The target is an acylphosphatase from an unclassified Helicobacter, possibly a single domain of the protein.

Target sequence: MTYHILATGKVQGVGFRNMTERLAKLLNLKGTVQNLENGQVEIYINADEKDLESLKASLFEGNSKSRLDKLDCKVIDDIDFEDFVVLR

Starting nanobody, numbered sequentially along the chain: EVQLVESGGGLVQPGGSLRLSCAASGRTSSIQSMAWFRQAPGQEREFVAGILWEGGLTLYADSVRGRFTNSRDNSKNTLYLQMNSLRAEDTAVYYCAANDTDRIYPVITGEGDTYWGQGTLVTVSS

A model of the two together, with the target as the first chain:
Amino acid sequence: MTYHILATGKVQGVGFRNMTERLAKLLNLKGTVQNLENGQVEIYINADEKDLESLKASLFEGNSKSRLDKLDCKVIDDIDFEDFVVLR
Amino acid sequence: EVQLVESGGGLVQPGGSLRLSCAASGRTSSIQSMAWFRQAPGQEREFVAGILWEGGLTLYADSVRGRFTNSRDNSKNTLYLQMNSLRAEDTAVYYCAANDTDRIYPVITGEGDTYWGQGTLVTVSS
């Protein structure tokens, strides 16, 4: 499945995108992570439900600098990503 | 501005192959992504394949996965779509699109300030 995820909180300028990339690669997930102008982080990810829940749990644990307040997740029409990429 | 010209469309039998080209000209240095869309008669235009300059990321609609390959000529600002194992449901006008952003949403929907070509017709019929 393909998930569209919006992360809300202290998630920009705190290494959140790089953490997301590391977690996605550990779980062998493909997709993207990108900062939005409104302060959110946007994630597209190819995952099953089990791997999505693992990713979400790790993102909420966070790093020493980030604070994740909310993840809005929804299923979208399937788009196949060939790699995981941090977008600027 | 950016101009896009598609070529390579035609009539092909089911199971056959075609290669589409999209040549970009004008202010091409601002392009951050290019994509192929298609529109069959009476249907909404739909995403087929995309490529982001950032990371060289390619992405495909599920319906064409494993049959179509999107690629780019490094020196000519030309996007290619290699279409293999063609089916009747692939019949459509194929459009090239370009964006000056690498946001996923404009790439997969064609919304926003997208540049479009004129389209090239692909007909898959016996």

All structures and changes in binding described here are computational predictions, not laboratory measurements.

Trial 1 applies L52P/D102Q/Y105H to the starting design, the first incumbent, and predicted affinity falls sharply. In the incumbent, the binder's Leu52 in CDR2 rests on target Leu87, while in CDR3 its Asp102 hydrogen-bonds to target Gln34 and its Tyr105 grazes target Tyr44. The variant has no reliable modelled placement. Proline may distort CDR2, but the three mutations cannot be judged separately.

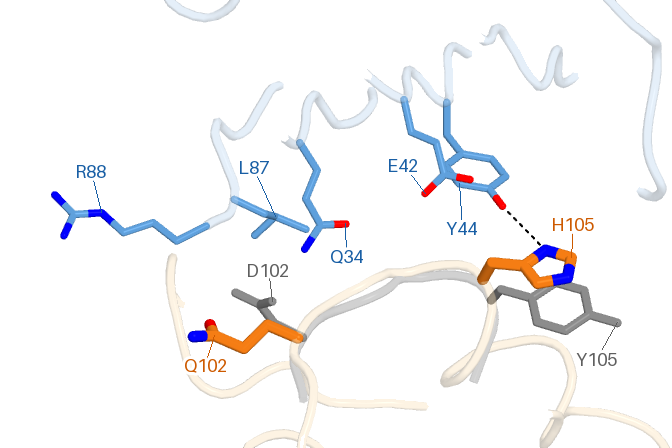
D102Q and Y105H near target Gln34, Glu42 and Tyr44, with old side chains in gray, new ones in orange and target residues in blue. Dashes in these pictures mark polar contacts in a single prediction; a bond that most other predictions lack is treated as absent in the text.

Trial 2, L57I/L59I/Y105Q, leaves predicted affinity about level, so the incumbent stays. In CDR2, Ile57 keeps leucine's contacts with target Phe81 and Val85 but not Asp83, and Ile59 still covers target Ile79 and Phe81. Gln105 remains peripheral. The binder's Thr58 loses its hydrogen bonds to target Glu82, while its Glu54 and Asp102 gain backbone-mediated ones to target Arg88 and Gln34. These shifts may cancel out.

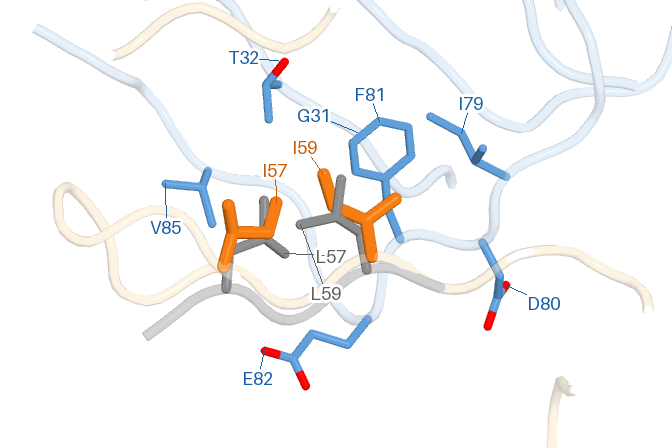
L57I and L59I beside target Ile79, Phe81 and Val85.

In trial 3, T58S/L59A/I104S is expected to be a far weaker binder, and it cannot be placed with confidence. The incumbent's Thr58 bonds to target Glu82, its Leu59 covers target Ile79 and Phe81, and its Ile104 in CDR3 nestles among target Thr32, Tyr44, Phe81 and Leu87. All three replacements are smaller, so lost hydrophobic packing around Phe81 is a likely cause.

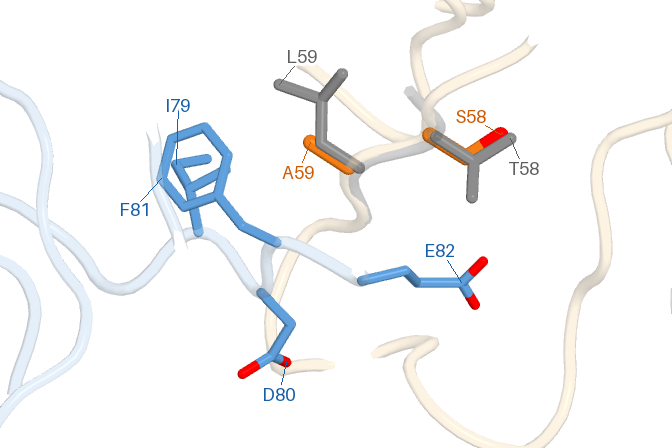
L59A and T58S overlaid on the incumbent's pose, with target Ile79, Phe81 and Glu82.

Trial 4 introduces L52Y/T58Y, which is predicted to bind more weakly. Tyr58 keeps the backbone hydrogen bond to target Glu82 and lies against that residue, but threonine's additional hydrogen bond is gone. Tyr52 finds no lasting contact, and the binder's Glu54 also leaves target Leu87. Uncovering this leucine may contribute, though neither tyrosine is tested alone.

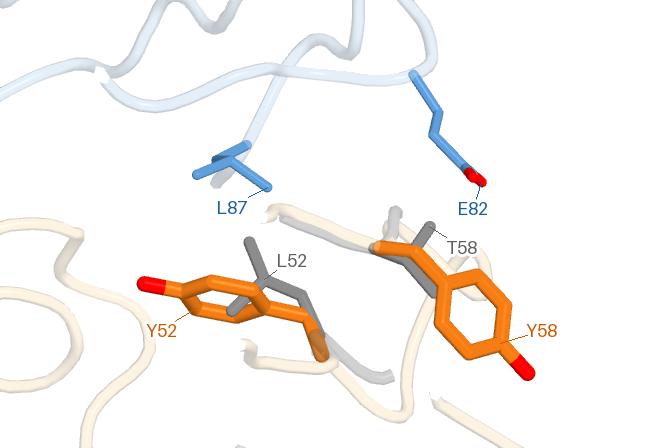
T58Y and L52Y with target Glu82 and Leu87.

Trial 5 is the single mutation R103G, and it is predicted to be very harmful, leaving no dependable pose. The incumbent's Arg103 in CDR3 lies across target Gln34 and Leu36 and forms a salt bridge with target Glu42. Arginine suits this spot because it pairs a long aliphatic stem with a positive tip. Glycine removes both and may also loosen the loop.

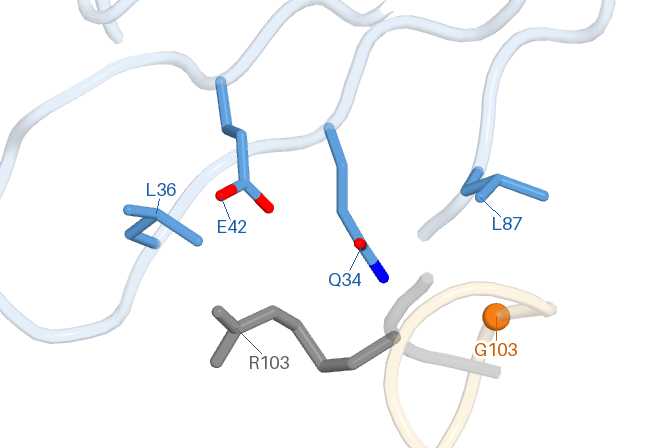
R103G overlaid on the incumbent's pose, with target Gln34, Leu36 and Glu42.

With E54L/L57K/Y105W, trial 6 gives a much poorer predicted binder whose position on the target is uncertain. Before the change, the binder's Glu54 touches target Leu87 and its Leu57 sits on target Phe81, Asp83 and Val85. Lysine could in principle pair with Asp83, but it also brings a charge to a largely nonpolar patch. The new leucine or the bulky tryptophan could equally be responsible.

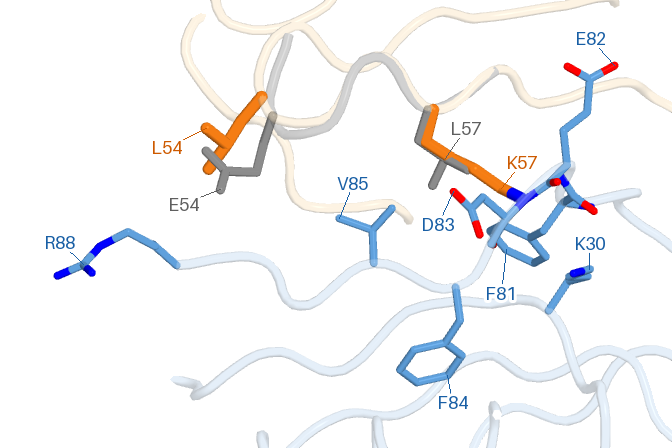
L57K and E54L overlaid on the incumbent's pose, near target Phe81, Asp83, Val85 and Arg88.

Trial 7 makes only L59F, and predicted affinity rises. Phe59 meets the same target residues as leucine, Ile79 and Phe81, and its broader ring probably covers them more fully. The gain comes even though the binder's Glu54 and Ile104 slip off target Leu87. This variant becomes the incumbent.

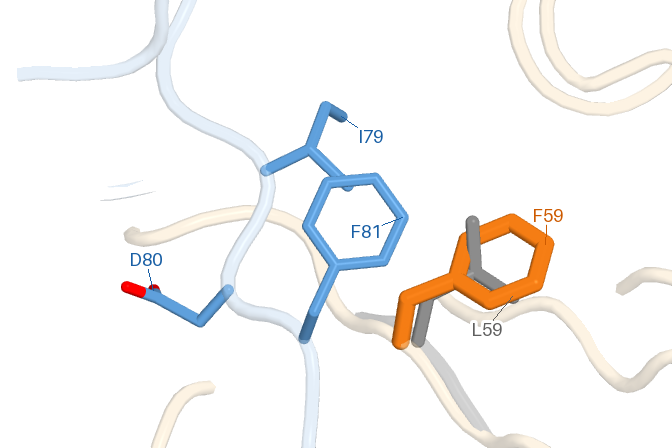
L59F against target Ile79 and Phe81.

Trial 8 adds L57I/D102L and is expected to be a weaker binder than this Phe59 design. Position 57 moves from target Asp83 and Val85 to Thr32, Phe81 and Val85, and the binder's Glu54 gains a salt bridge with target Arg88. Leu102, however, only brushes target Gln34 and Leu87, and its side chain cannot hydrogen-bond as aspartate does. Since trial 2 tolerates Ile57 in a different setting, the lost bond to Gln34 is the likelier cause.

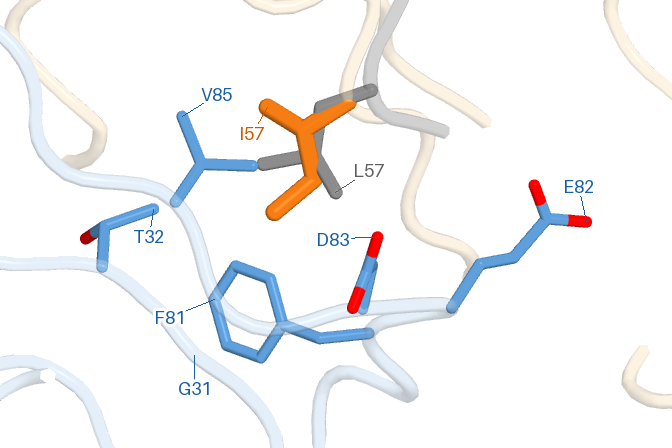
L57I among target Thr32, Phe81, Asp83 and Val85.

In trial 9, L57H/T58M/R103M is predicted to bind far more weakly. His57 keeps target Val85 but loses Asp83, and Met58 gives up the backbone hydrogen bond to target Glu82. Met103 lies along target Gln34 and Leu36 but has no charge to offer Glu42. The binder's Tyr60 and Ile104 also lose contact with target Glu82 and Phe81, respectively. The result fits a need for the salt bridge, but too much changes to establish it.

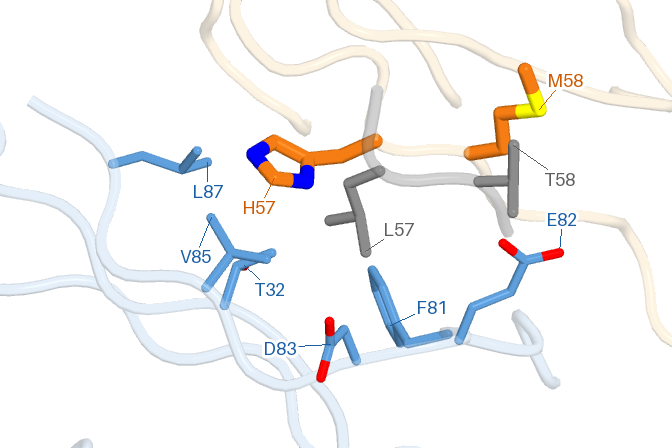
L57H and T58M near target Glu82, Asp83 and Val85.

Trial 10 tests L57S alone, and predicted affinity falls steeply. Leucine lies against target Asp83 and Val85, whereas serine scarcely reaches Val85. The neighboring binder residue, Thr58, also loses its backbone hydrogen bond to target Glu82. A sizeable nonpolar side chain at 57 therefore seems both to cover the target and to steady this stretch of CDR2.

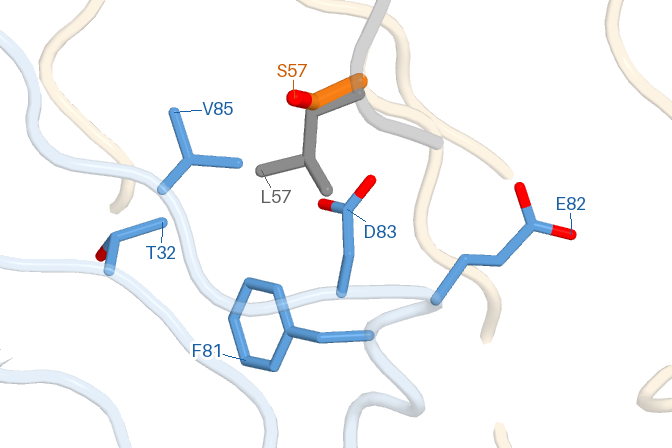
L57S with target Glu82, Asp83 and Val85.

Trial 11 brings D102N/P106Y into CDR3, and the pair is predicted to be helpful. Asn102 preserves the hydrogen bond to target Gln34 without aspartate's charge, which may suit a surface bearing Glu42 nearby. Tyr106, like the proline before it, makes no persistent target contact, so any effect is probably through loop shape. The binder's Ile104 returns to target Leu87. Neither mutation can take sole credit, and both pass into the new incumbent.

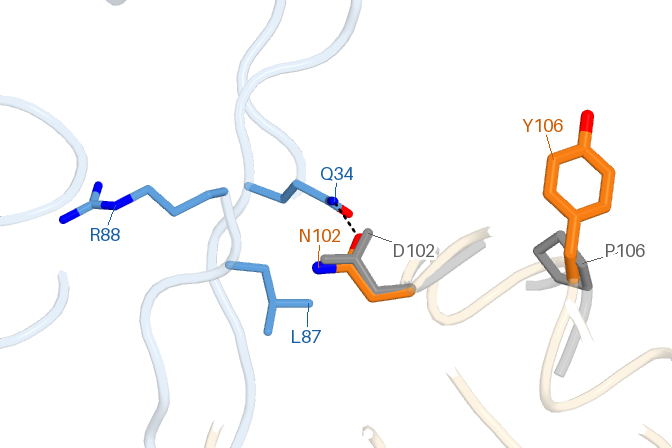
D102N and P106Y, with target Gln34, Leu87 and Arg88.

Trial 12, E54R/L57F/F59L, yields a poorer predicted binder. Arg54 loses glutamate's faint contact with target Arg88, as might be expected of like charges. Phe57 trades target Asp83 for Thr32 and Phe81 while keeping Val85, and Leu59 stays on target Ile79 and Phe81. CDR3 gains contacts with target Gln34 and Tyr44, but the binder's Thr58 loses its backbone bond to target Glu82. Undoing the substitution from trial 7 plausibly explains part of the decline.

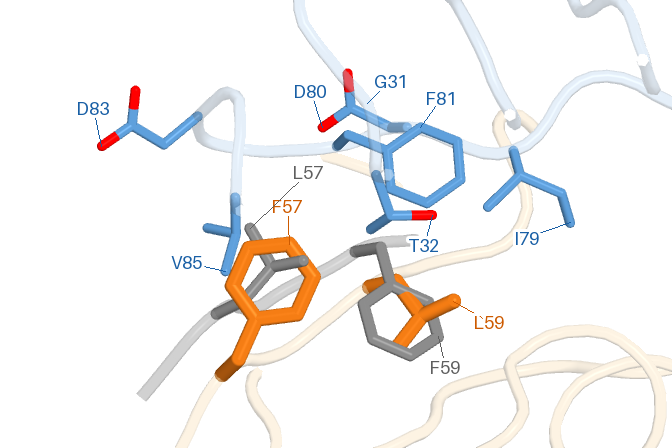
L57F and F59L beside target Thr32, Ile79, Phe81 and Val85.

For trial 13 the mutations are L52I/I104P, and they are predicted to be harmful. Ile52 touches target Leu87 just as leucine does. Pro104 retains target Tyr44 and Leu87 but no longer reaches Thr32 or Phe81. The contacts point toward position 104, where proline's compact ring appears to underfill the space that isoleucine occupies.

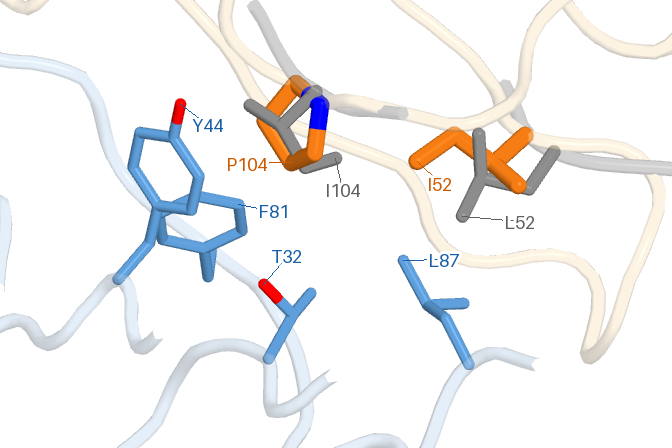
I104P and L52I among target Thr32, Tyr44, Phe81 and Leu87.

Trial 14 combines T101S/Y105H/I108L in CDR3 and is predicted to bind more tightly, making it the incumbent. The contacts do little to explain why. Position 101 has no stable target partner before or after, His105 skims target Tyr44 as tyrosine does, and Leu108 replaces isoleucine on target Ile79. An unfavorable approach between binder Asp62 and target Asp80 disappears, but it also does so in trials 12 and 13, where predicted binding weakens.

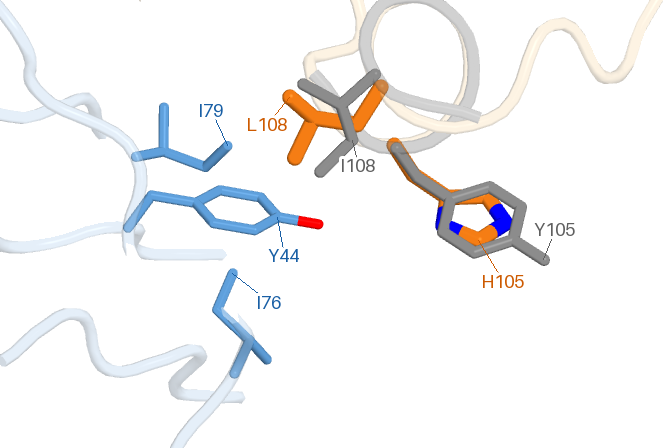
I108L and Y105H near target Tyr44, Ile76 and Ile79.

Trial 15 tries T58S/I104N/L108N, which is expected to be a much weaker binder and has no trustworthy pose. The incumbent's Thr58 bonds to target Glu82, its Ile104 fills the site between target Thr32, Tyr44, Phe81 and Leu87, and its Leu108 covers target Ile79. Polar amides are probably poor substitutes at those nonpolar sites. As in trial 3, the share due to Ser58 is unknown.

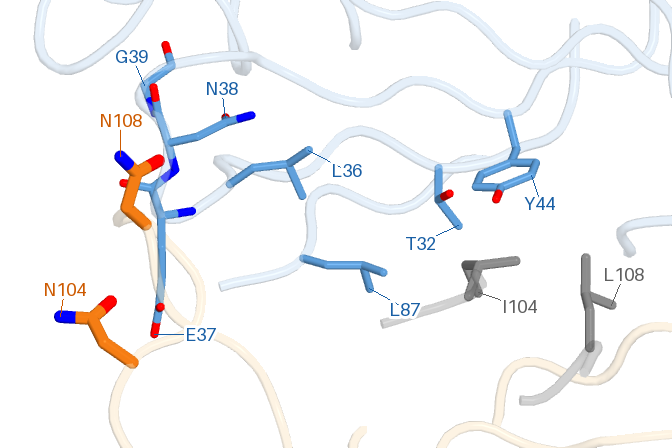
I104N and L108N overlaid on the incumbent's pose, with target Thr32, Tyr44 and Leu87.

In trial 16, F59W/L108F causes a large fall in predicted affinity, and no convincing complex emerges. The incumbent's Phe59 and Leu108 both press on target Ile79, with Phe59 also touching target Phe81. Enlarging both at once may overcrowd the patch, although either mutation alone could be the cause.

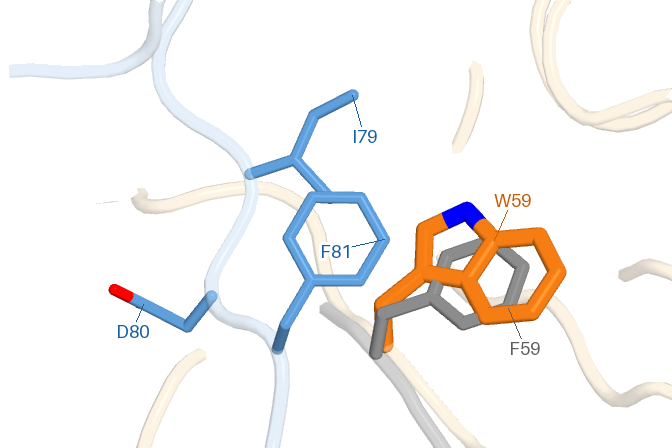
F59W with target Ile79, Asp80 and Phe81.

The best design is the one from trial 14. It carries L59F/T101S/D102N/Y105H/P106Y/I108L, has a confidently modelled interface, and is predicted to bind far more tightly than the starting nanobody.

Final sequence: EVQLVESGGGLVQPGGSLRLSCAASGRTSSIQSMAWFRQAPGQEREFVAGILWEGGLTFYADSVRGRFTNSRDNSKNTLYLQMNSLRAEDTAVYYCAANDSNRIHYVLTGEGDTYWGQGTLVTVSS

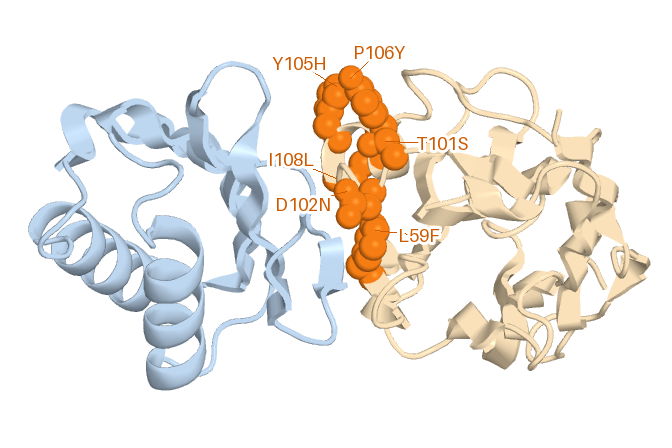
The whole final complex, with the target in pale blue, the binder in pale orange and side chains that differ from the start as orange spheres.

Against this target, the predictions favor well-fitted hydrophobic cover of Ile79, Phe81, Val85 and Leu87. The binder provides it with phenylalanine at 59, leucine at 52, 57 and 108, isoleucine at 104, and the framework's Phe47. Single mutations support Phe59 over leucine and Leu57 over serine, while the other preferences in this group rest on combined changes or contacts alone.

Around that core, the predictions favor arginine at binder position 103, lying on target Leu36 and pairing with Glu42, and a short hydrogen-bonding side chain such as asparagine at 102 for target Gln34. The binder's Thr58 and framework Tyr60 and Asp62 make backbone hydrogen bonds to target Glu82, Asp80 and Asp78, respectively, and are worth preserving. Binder positions 101, 105 and 106 hardly meet the target and appear more open to change.

The predictions disfavor small or polar residues at binder positions 57 and 104, removal of Arg103, and simultaneous enlargement of 59 and 108. Prolines at 52 and 104 and replacements of Thr58 also call for caution, since they appear only in weaker predicted binders, though always alongside other mutations.